Researcher: A tryptophan on one helix of the target, an HTH arsR-type domain-containing protein, meets both the second and third helices of our 86-residue minibinder.

The target is: MHNFCTTVLYSFLFTFVDCENVFKCLFNAGKREIEIYKLLLRGSKRVDEICQIVGKDRSTVQRILNKLVKCKIVRREKRIIKNGGGYYFVYKAVSPDKLRRWLEKCIEDWQKEMKEAIKNIEEFMLS

The starting binder is: DVEKLIKRIEKLLKDLEKFFKKAADSDISIKDYINARILYFIAQKLLKILKENPSEDIEKIIKILVKLLEKKLKKLEKKEEKKEKQ

This is the structural model for those sequences.
Amino acid sequence: MHNFCTTVLYSFLFTFVDCENVFKCLFNAGKREIEIYKLLLRGSKRVDEICQIVGKDRSTVQRILNKLVKCKIVRREKRIIKNGGGYYFVYKAVSPDKLRRWLEKCIEDWQKEMKEAIKNIEEFMLS
Amino acid sequence: DVEKLIKRIEKLLKDLEKFFKKAADSDISIKDYINARILYFIAQKLLKILKENPSEDIEKIIKILVKLLEKKLKKLEKKEEKKEKQ
Repeated sequence: MHNFCTTVLYSFLFTFVDCENVFKCLFNAGKREIEIYKLLLRGSKRVDEICQIVGKDRSTVQRILNKLVKCKIVRREKRIIKNGGGYYFVYKAVSPDKLRRWLEKCIEDWQKEMKEAIKNIEEFMLS
Repeated sequence: DVEKLIKRIEKLLKDLEKFFKKAADSDISIKDYINARILYFIAQKLLKILKENPSEDIEKIIKILVKLLEKKLKKLEKKEEKKEKQ
């Protein structure tokens, strides 16, 4: 016989059925953000390069990039221009392998901690 | 009671939203960010379950889990406070 503890745990587990839901739930990243993240997996890019590829204006792309940087799945790196004294930014996606390993580890740890937190429920209810 | 626990979870969600705003301007690790996002997701699910099933037994279980979530958030907040002072 199952109990409501099992139901709570399974509800949590079933949310991660596909990659789009994982990105939305865990990184607050929608379809537009995922498209640009995937593009950056092919190599680091400047804003202008991204705009040309996705066919969107600079302000829209910059907004998406800022969101991706805030959710820590894209890094912004400053590059210094030789002999000019200026700089520009390049955007680089965090490795999918690194994201997968951290996601798996965090989810496993949370499952263990939640199970441990509720395993003494009989003692709590009877005391 | 159920209403008090609902308000407690809603406060936890607000505190997490404040945490994300601060974290956006810090060098928070991707591991800690993922943990905070999972914490937020779990809190949202617990709130939904509690609202849809407002029984005393469900309240007691969710209260235990909410205490775990609050403890984890305090740990993350403390870690980020140390980074701000450096």

Modeller: That is the target's Trp110, part of a largely hydrophobic surface that includes Phe12, Leu26, Trp102 and Met114. All the structures we discuss, and the effect of every replacement, are computed rather than measured.

Researcher: What does leucine in place of Ile38 do, in the binder's second helix?

Modeller: It gives a better predicted binder, which becomes the incumbent, the design that further replacements build on. Leucine keeps the target's Leu26, Cys106 and Trp110 and trades Phe12 for Ile107. Branching farther from the backbone probably suits this hydrophobic pocket.

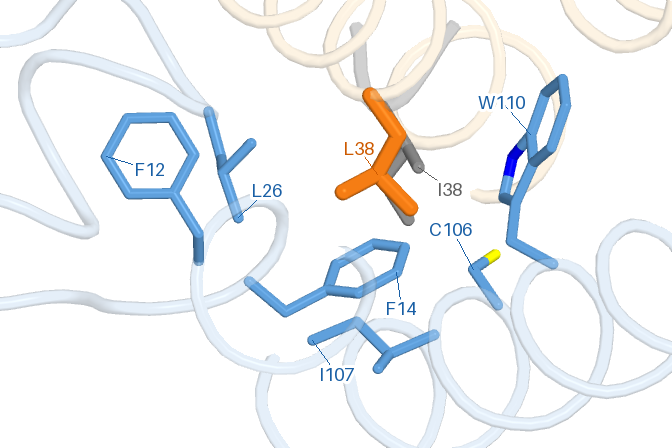
Leucine (orange) in place of Ile38 (gray), with the target's Phe12, Leu26, Cys106, Ile107 and Trp110 in blue. In every panel, a dashed line is a polar contact in that particular model; the text follows the consensus of the predictions, so the two can differ.

Researcher: And alanine in place of Arg37 with methionine in place of Leu46, on the same helix?

Modeller: The pair is computed to be strongly unfavorable. Arg37 hydrogen-bonds to the backbone of the target's Cys25 and lies against Leu26 and Asn28, while Leu46 touches target Leu13. Alanine cannot supply that bond, a plausible cost, but the model finds no reliable placement for this design.

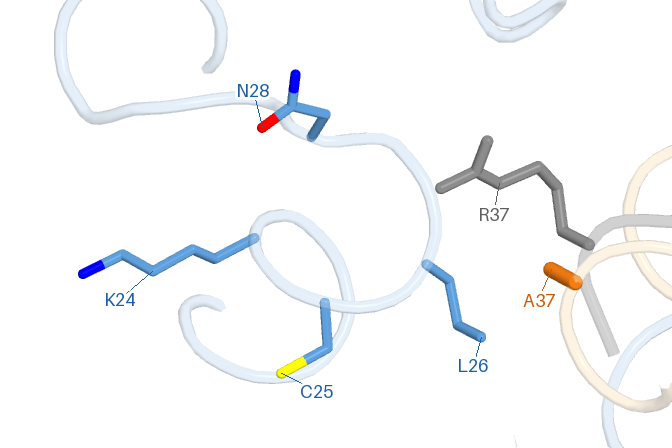
Alanine in place of Arg37, with the target's Cys25, Leu26 and Asn28.

Researcher: What about glutamate in place of Leu38, and tyrosine in place of Leu68 on the third helix?

Modeller: This is a far poorer predicted binder, with no dependable bound arrangement. Leu38 sits in the hydrophobic pocket, and Leu68 rests on the target's Trp110, Glu113 and Met114. Burying glutamate's charge is probably costly, though the larger tyrosine may contribute.

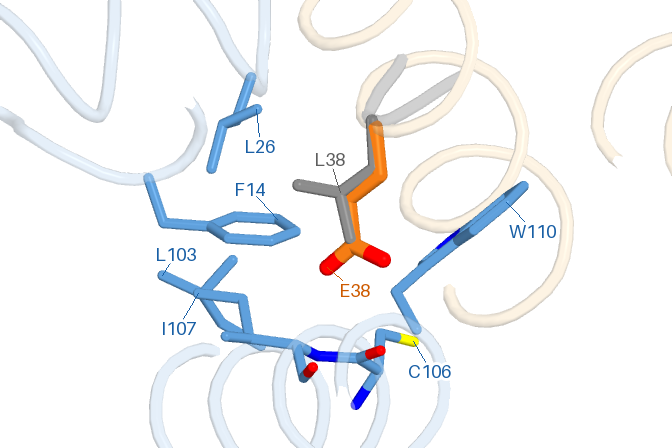
Glutamate in place of Leu38, overlaid on the incumbent's pose beside the target's Leu26, Ile107 and Trp110.

Researcher: How does arginine in place of Ile34 fare?

Modeller: Alone, it is computed to be highly unfavorable. From the second helix, Ile34 nestles among the target's Phe27, Trp102, Leu103 and Cys106. Where arginine would sit is uncertain, but a long, charged side chain seems ill suited to such nonpolar neighbors.

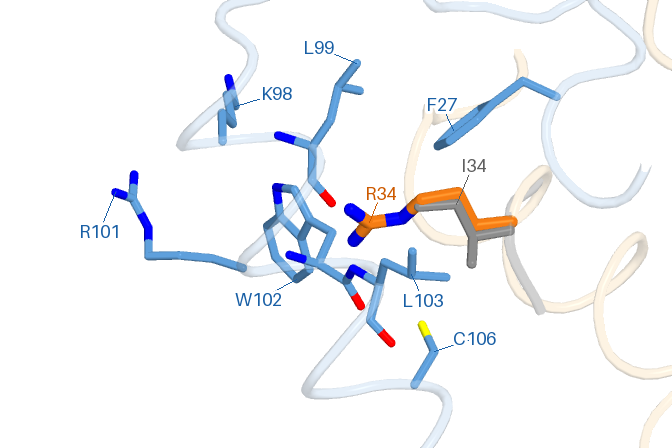
Arginine in place of Ile34, overlaid on the incumbent's pose near the target's Phe27, Trp102 and Leu103.

Researcher: Take glutamine in place of Leu38, isoleucine in place of Leu46 and tyrosine in place of Leu68.

Modeller: They make a much poorer predicted binder that cannot be placed with confidence. Glutamine would bring a polar amide to where Leu38 meets the target's Leu26 and Ile107. However, this design shares Tyr68 with the glutamate design, so neither isolates position 38.

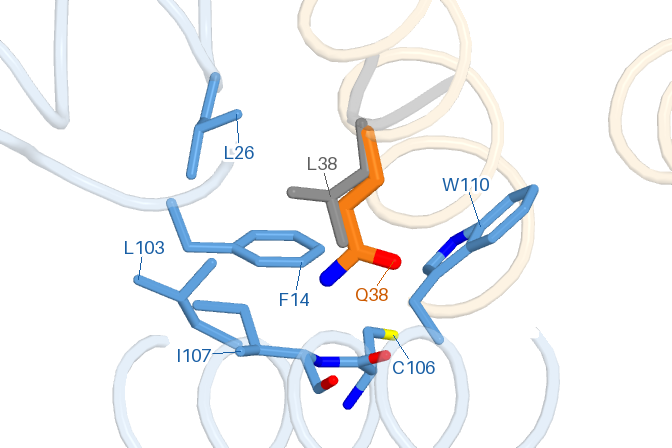
Glutamine in place of Leu38, overlaid on the incumbent's pose with the target's Leu26, Ile107 and Trp110.

Researcher: What of arginine in place of Lys31 with threonine in place of Ile34?

Modeller: That is also computed to be very unfavorable, and its geometry is unresolved. Both original residues touch the target's Trp102. Arginine preserves the charge at 31, so I suspect the smaller, polar threonine in isoleucine's hydrophobic seat.

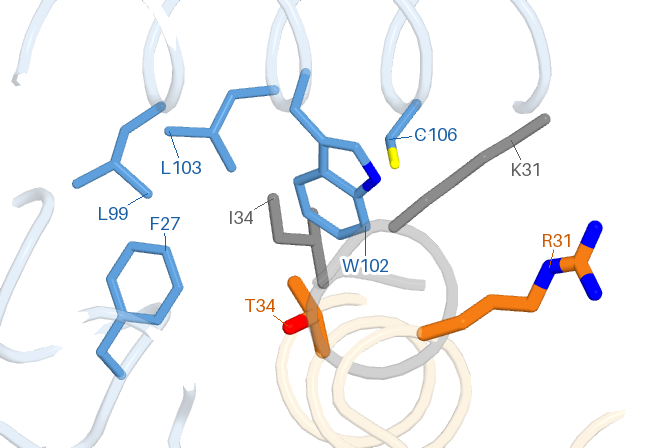
Threonine in place of Ile34 and arginine in place of Lys31, with the target's Phe27, Trp102 and Leu103.

Researcher: And leucine in place of Phe41, with phenylalanine in place of Leu65?

Modeller: A far poorer predicted binder results. Leu41, on the second helix, keeps the target's Phe16 and Cys25 and adds Leu26. Phe65, on the third, keeps the target's Met114 and Ile118 and adds Leu9 and Ala117. Yet Arg37 loses its bond to target Cys25, and Leu38 leaves target Ile107, so the redistributed bulk may disturb the fit nearby.

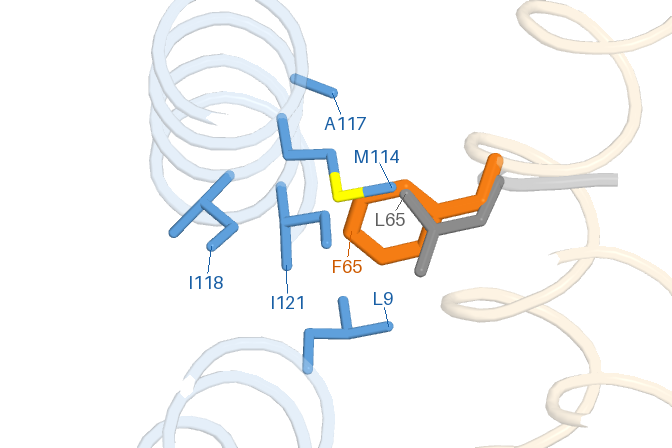
Phenylalanine in place of Leu65, with the target's Leu9, Met114, Ala117 and Ile118.

Researcher: What happens with leucine in place of Ile30 and glycine in place of Leu39, both on the second helix?

Modeller: Together they are computed to be favorable, and both join the incumbent. Leu30 stays on the target's Leu99 and Trp102, exchanging Lys72 for Lys98. Glycine all but gives up leucine's contact with target Trp110, while the backbone of the binder's Asn35 gains a hydrogen bond to it. Removing bulk may let the tryptophan settle closer, though either replacement could be responsible.

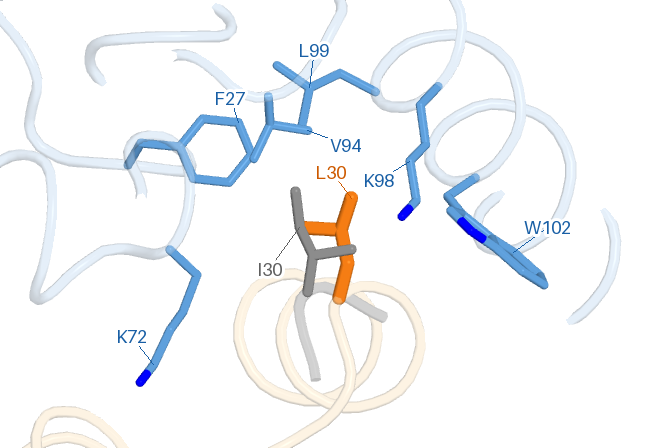
Leucine in place of Ile30, with the target's Lys72, Lys98, Leu99 and Trp102.

Researcher: Consider tyrosine in place of Arg37, methionine in place of Leu38 and tyrosine in place of Ile42.

Modeller: The design is a much poorer predicted binder, without a trustworthy pose. In the incumbent, Arg37 bonds to the backbone of the target's Leu26, while Leu38 and Ile42 both contact its Phe12 and Trp110. Losing the bond or crowding that patch could explain it.

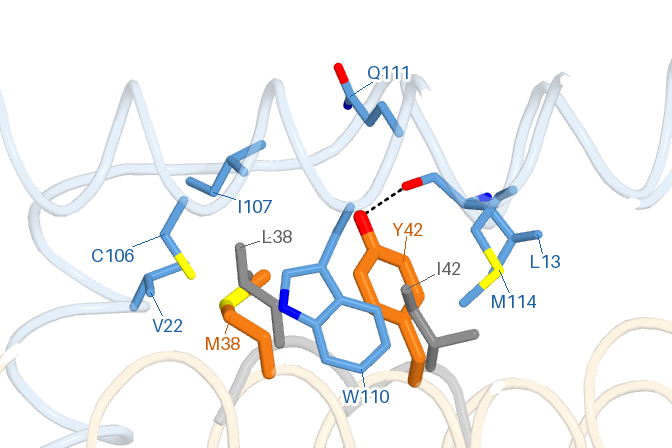
Methionine in place of Leu38 and tyrosine in place of Ile42, with the target's Ile107, Trp110 and Met114.

Researcher: How about methionine in place of Ile28 and glutamine in place of Lys45?

Modeller: This better predicted binder takes over as the incumbent. On the second helix, Lys45 only grazes the target's Ser11 and Thr15, whereas glutamine hydrogen-bonds to Ser11. In the loop, Met28 makes less contact with target Lys72 than isoleucine does. Pairing an amide with a hydroxyl may be the gain, but the replacements are not separated.

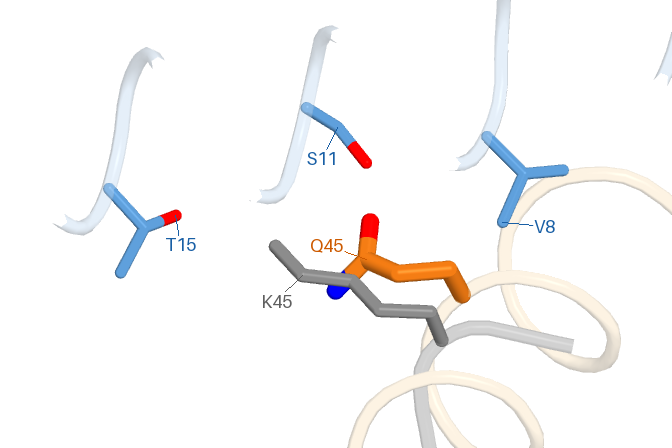
Glutamine in place of Lys45, with the target's Val8, Ser11 and Thr15.

Researcher: And phenylalanine in place of Tyr33 with valine in place of Leu38?

Modeller: That combination is computed to be unfavorable. Phenylalanine retains tyrosine's contacts with the target's Phe27, Cys71 and Lys72. Valine loses the target's Leu26 and Ile107, suggesting that it is too short to fill the pocket.

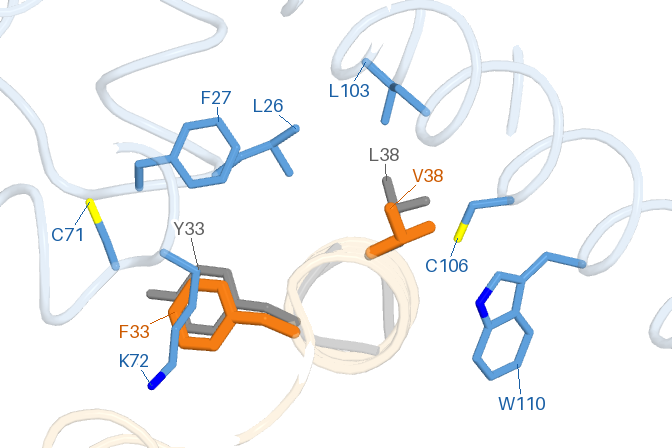
Valine in place of Leu38 and phenylalanine in place of Tyr33, with the target's Leu26, Phe27, Cys71 and Trp110.

Researcher: What does tryptophan in place of Arg37 do by itself?

Modeller: It yields a far poorer predicted binder. Tryptophan still lies against the target's Leu26, but arginine's hydrogen bonds to the Cys25 and Leu26 backbone disappear, and the binder's Ile34 loses target Phe27. Packing apparently cannot substitute for a guanidinium group donating to backbone carbonyls.

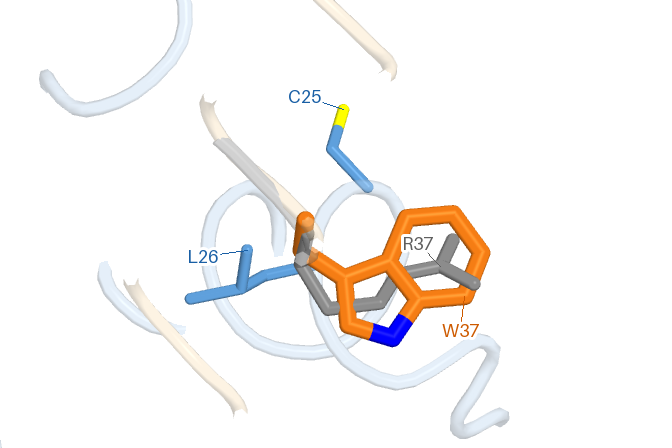
Tryptophan in place of Arg37, with the target's Cys25 and Leu26.

Researcher: Suppose we have glycine in place of Ala24, tryptophan in place of Leu46 and alanine in place of Ile64, one on each helix.

Modeller: The set is computed to be favorable and is carried forward. The old residues rest on the target, Ala24 on Lys70, Leu46 on Phe4 and Ile64 on Ala117 and Ile121, while their successors only brush it. Elsewhere, the binder's Asp25 gains a salt bridge to target Lys70, Asn35 a further hydrogen bond to target Trp110, and Leu38 a contact with target Leu103. The benefit may be indirect, and no single replacement can claim it.

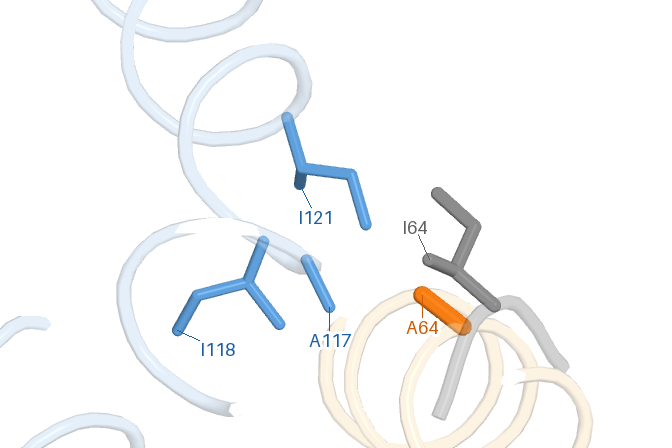
Alanine in place of Ile64, with the target's Ala117, Ile118 and Ile121.

Researcher: And tyrosine in place of Leu16, on the binder's first helix?

Modeller: It is a poorer predicted binder than the incumbent. Neither residue touches the target consistently. The binder's Asp57 loses target Met125, but other contacts form, so the interface offers no clear explanation.

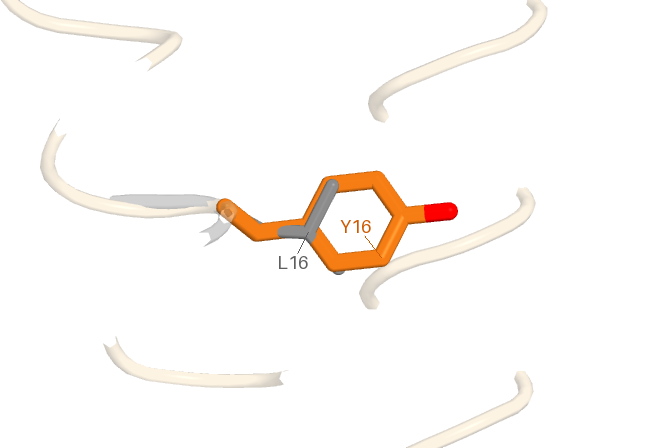
Tyrosine in place of Leu16, with no target residue near enough to draw.

Researcher: What about phenylalanine in place of Leu30, asparagine in place of Tyr33 and glutamine in place of Ile61?

Modeller: These are computed to be unfavorable together. Phe30 adds target Val94, and Gln61, on the third helix, trades target Val8 for Phe4. Asn33 bonds to the backbone of target Cys71 but gives up the ring's packing against Phe27 and Cys71. That loss may matter, as may the loss of Arg37's bond to target Cys25.

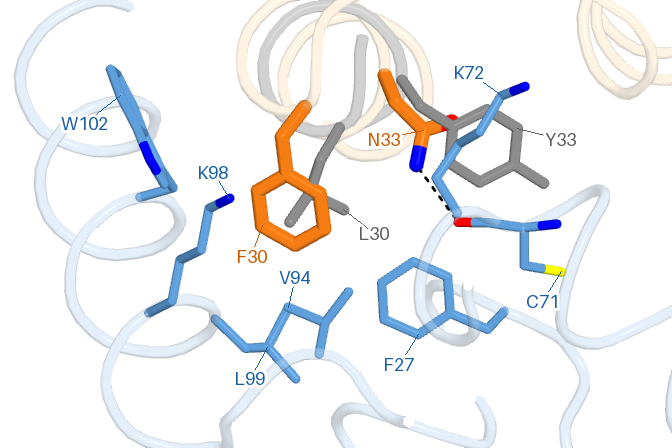
Phenylalanine in place of Leu30 and asparagine in place of Tyr33, with the target's Phe27, Cys71, Lys72 and Val94.

Researcher: How do tyrosine in place of Lys31 and alanine in place of Asn53 fare?

Modeller: They give a poorer predicted binder. Tyrosine keeps lysine's contact with the target's Trp102, adds Lys105 and Cys106, and hydrogen-bonds to Asp109. Binder position 53, in a loop, has no lasting contact either way. Phe41 does lose target Phe16, but the contacts do not readily account for the result.

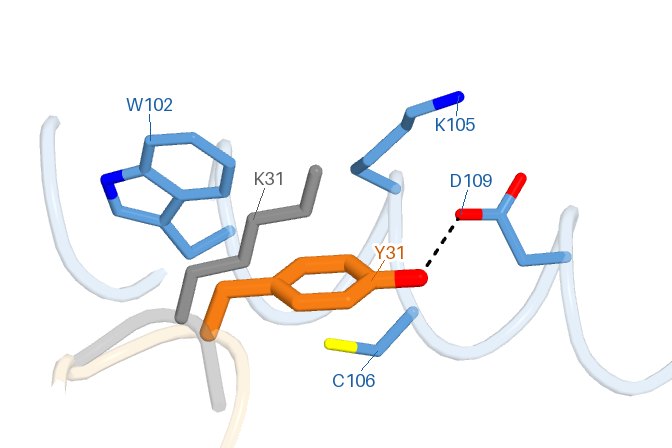
Tyrosine in place of Lys31, with the target's Trp102, Lys105, Cys106 and Asp109.

Researcher: And valine in place of Ile34, arginine in place of Gln45 and histidine in place of Asn53?

Modeller: The trio is computed to be unfavorable. Valine holds the target's Phe27, Leu103 and Cys106 but no longer reaches Trp102. Arg45 lies against target Ser11, whereas the incumbent's Gln45 only skims target Phe12, and His53 has no steady partner. The shorter side chain at 34 is a plausible, unisolated cause.

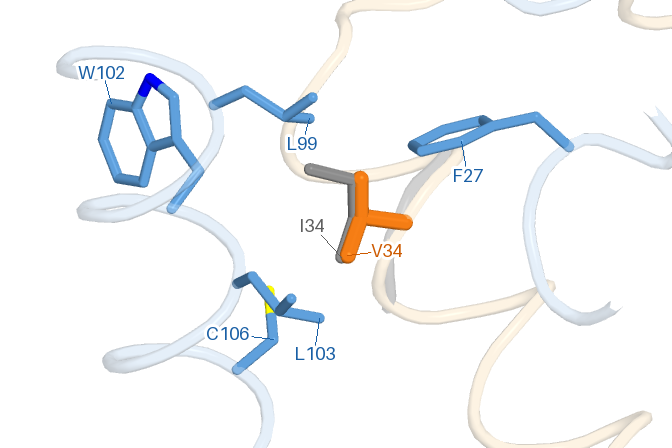
Valine in place of Ile34, with the target's Phe27, Trp102, Leu103 and Cys106.

Researcher: Which design is best overall?

Modeller: The incumbent, carrying Gly24, Met28, Leu30, Leu38, Gly39, Gln45, Trp46 and Ala64. It is a far better predicted binder than the start, with a confidently modelled interface.

Its sequence is: DVEKLIKRIEKLLKDLEKFFKKAGDSDMSLKDYINARLGYFIAQQWLKILKENPSEDIEKIIKALVKLLEKKLKKLEKKEEKKEKQ

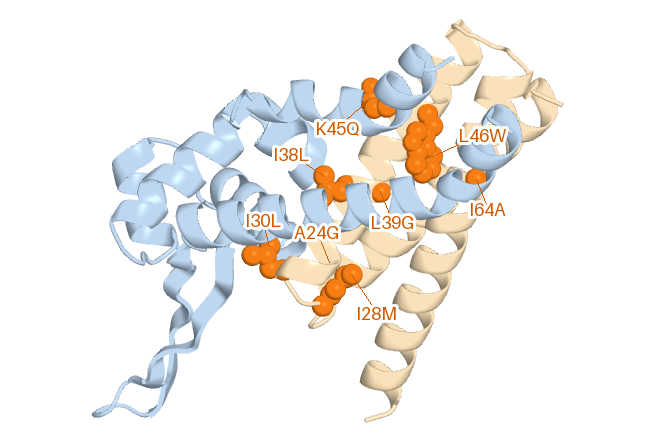
The whole final complex, with the target pale blue, the binder pale orange and side chains that differ from the start as orange spheres.

Researcher: So what does this target want from a binder?

Modeller: The predictions favor a second helix with well-fitted aliphatic side chains: isoleucine at 34 against the target's Phe27 and Trp102, and leucine at 38 between its Leu26 and Trp110. They also favor arginine at 37, bonding to the target's backbone at Cys25 and Leu26. Single replacements support each of these choices.

Around that core, the modelled binder uses aromatic rings at 33 and 41, and aliphatic residues at 30, 42, 61, 65, 68 and 69. Its Asn35 hydrogen-bonds to target Trp110, and its Asp25 and Lys72 form salt bridges with target Lys70 and Glu113, respectively. Small residues at 24, 39 and 64 are favored, though only as parts of combinations.

The predictions argue against arginine at 34 and tryptophan at 37 and, less directly, against polar or shorter side chains at 34 or 38. Added bulk that makes new contacts while loosening those of the core is also disfavored.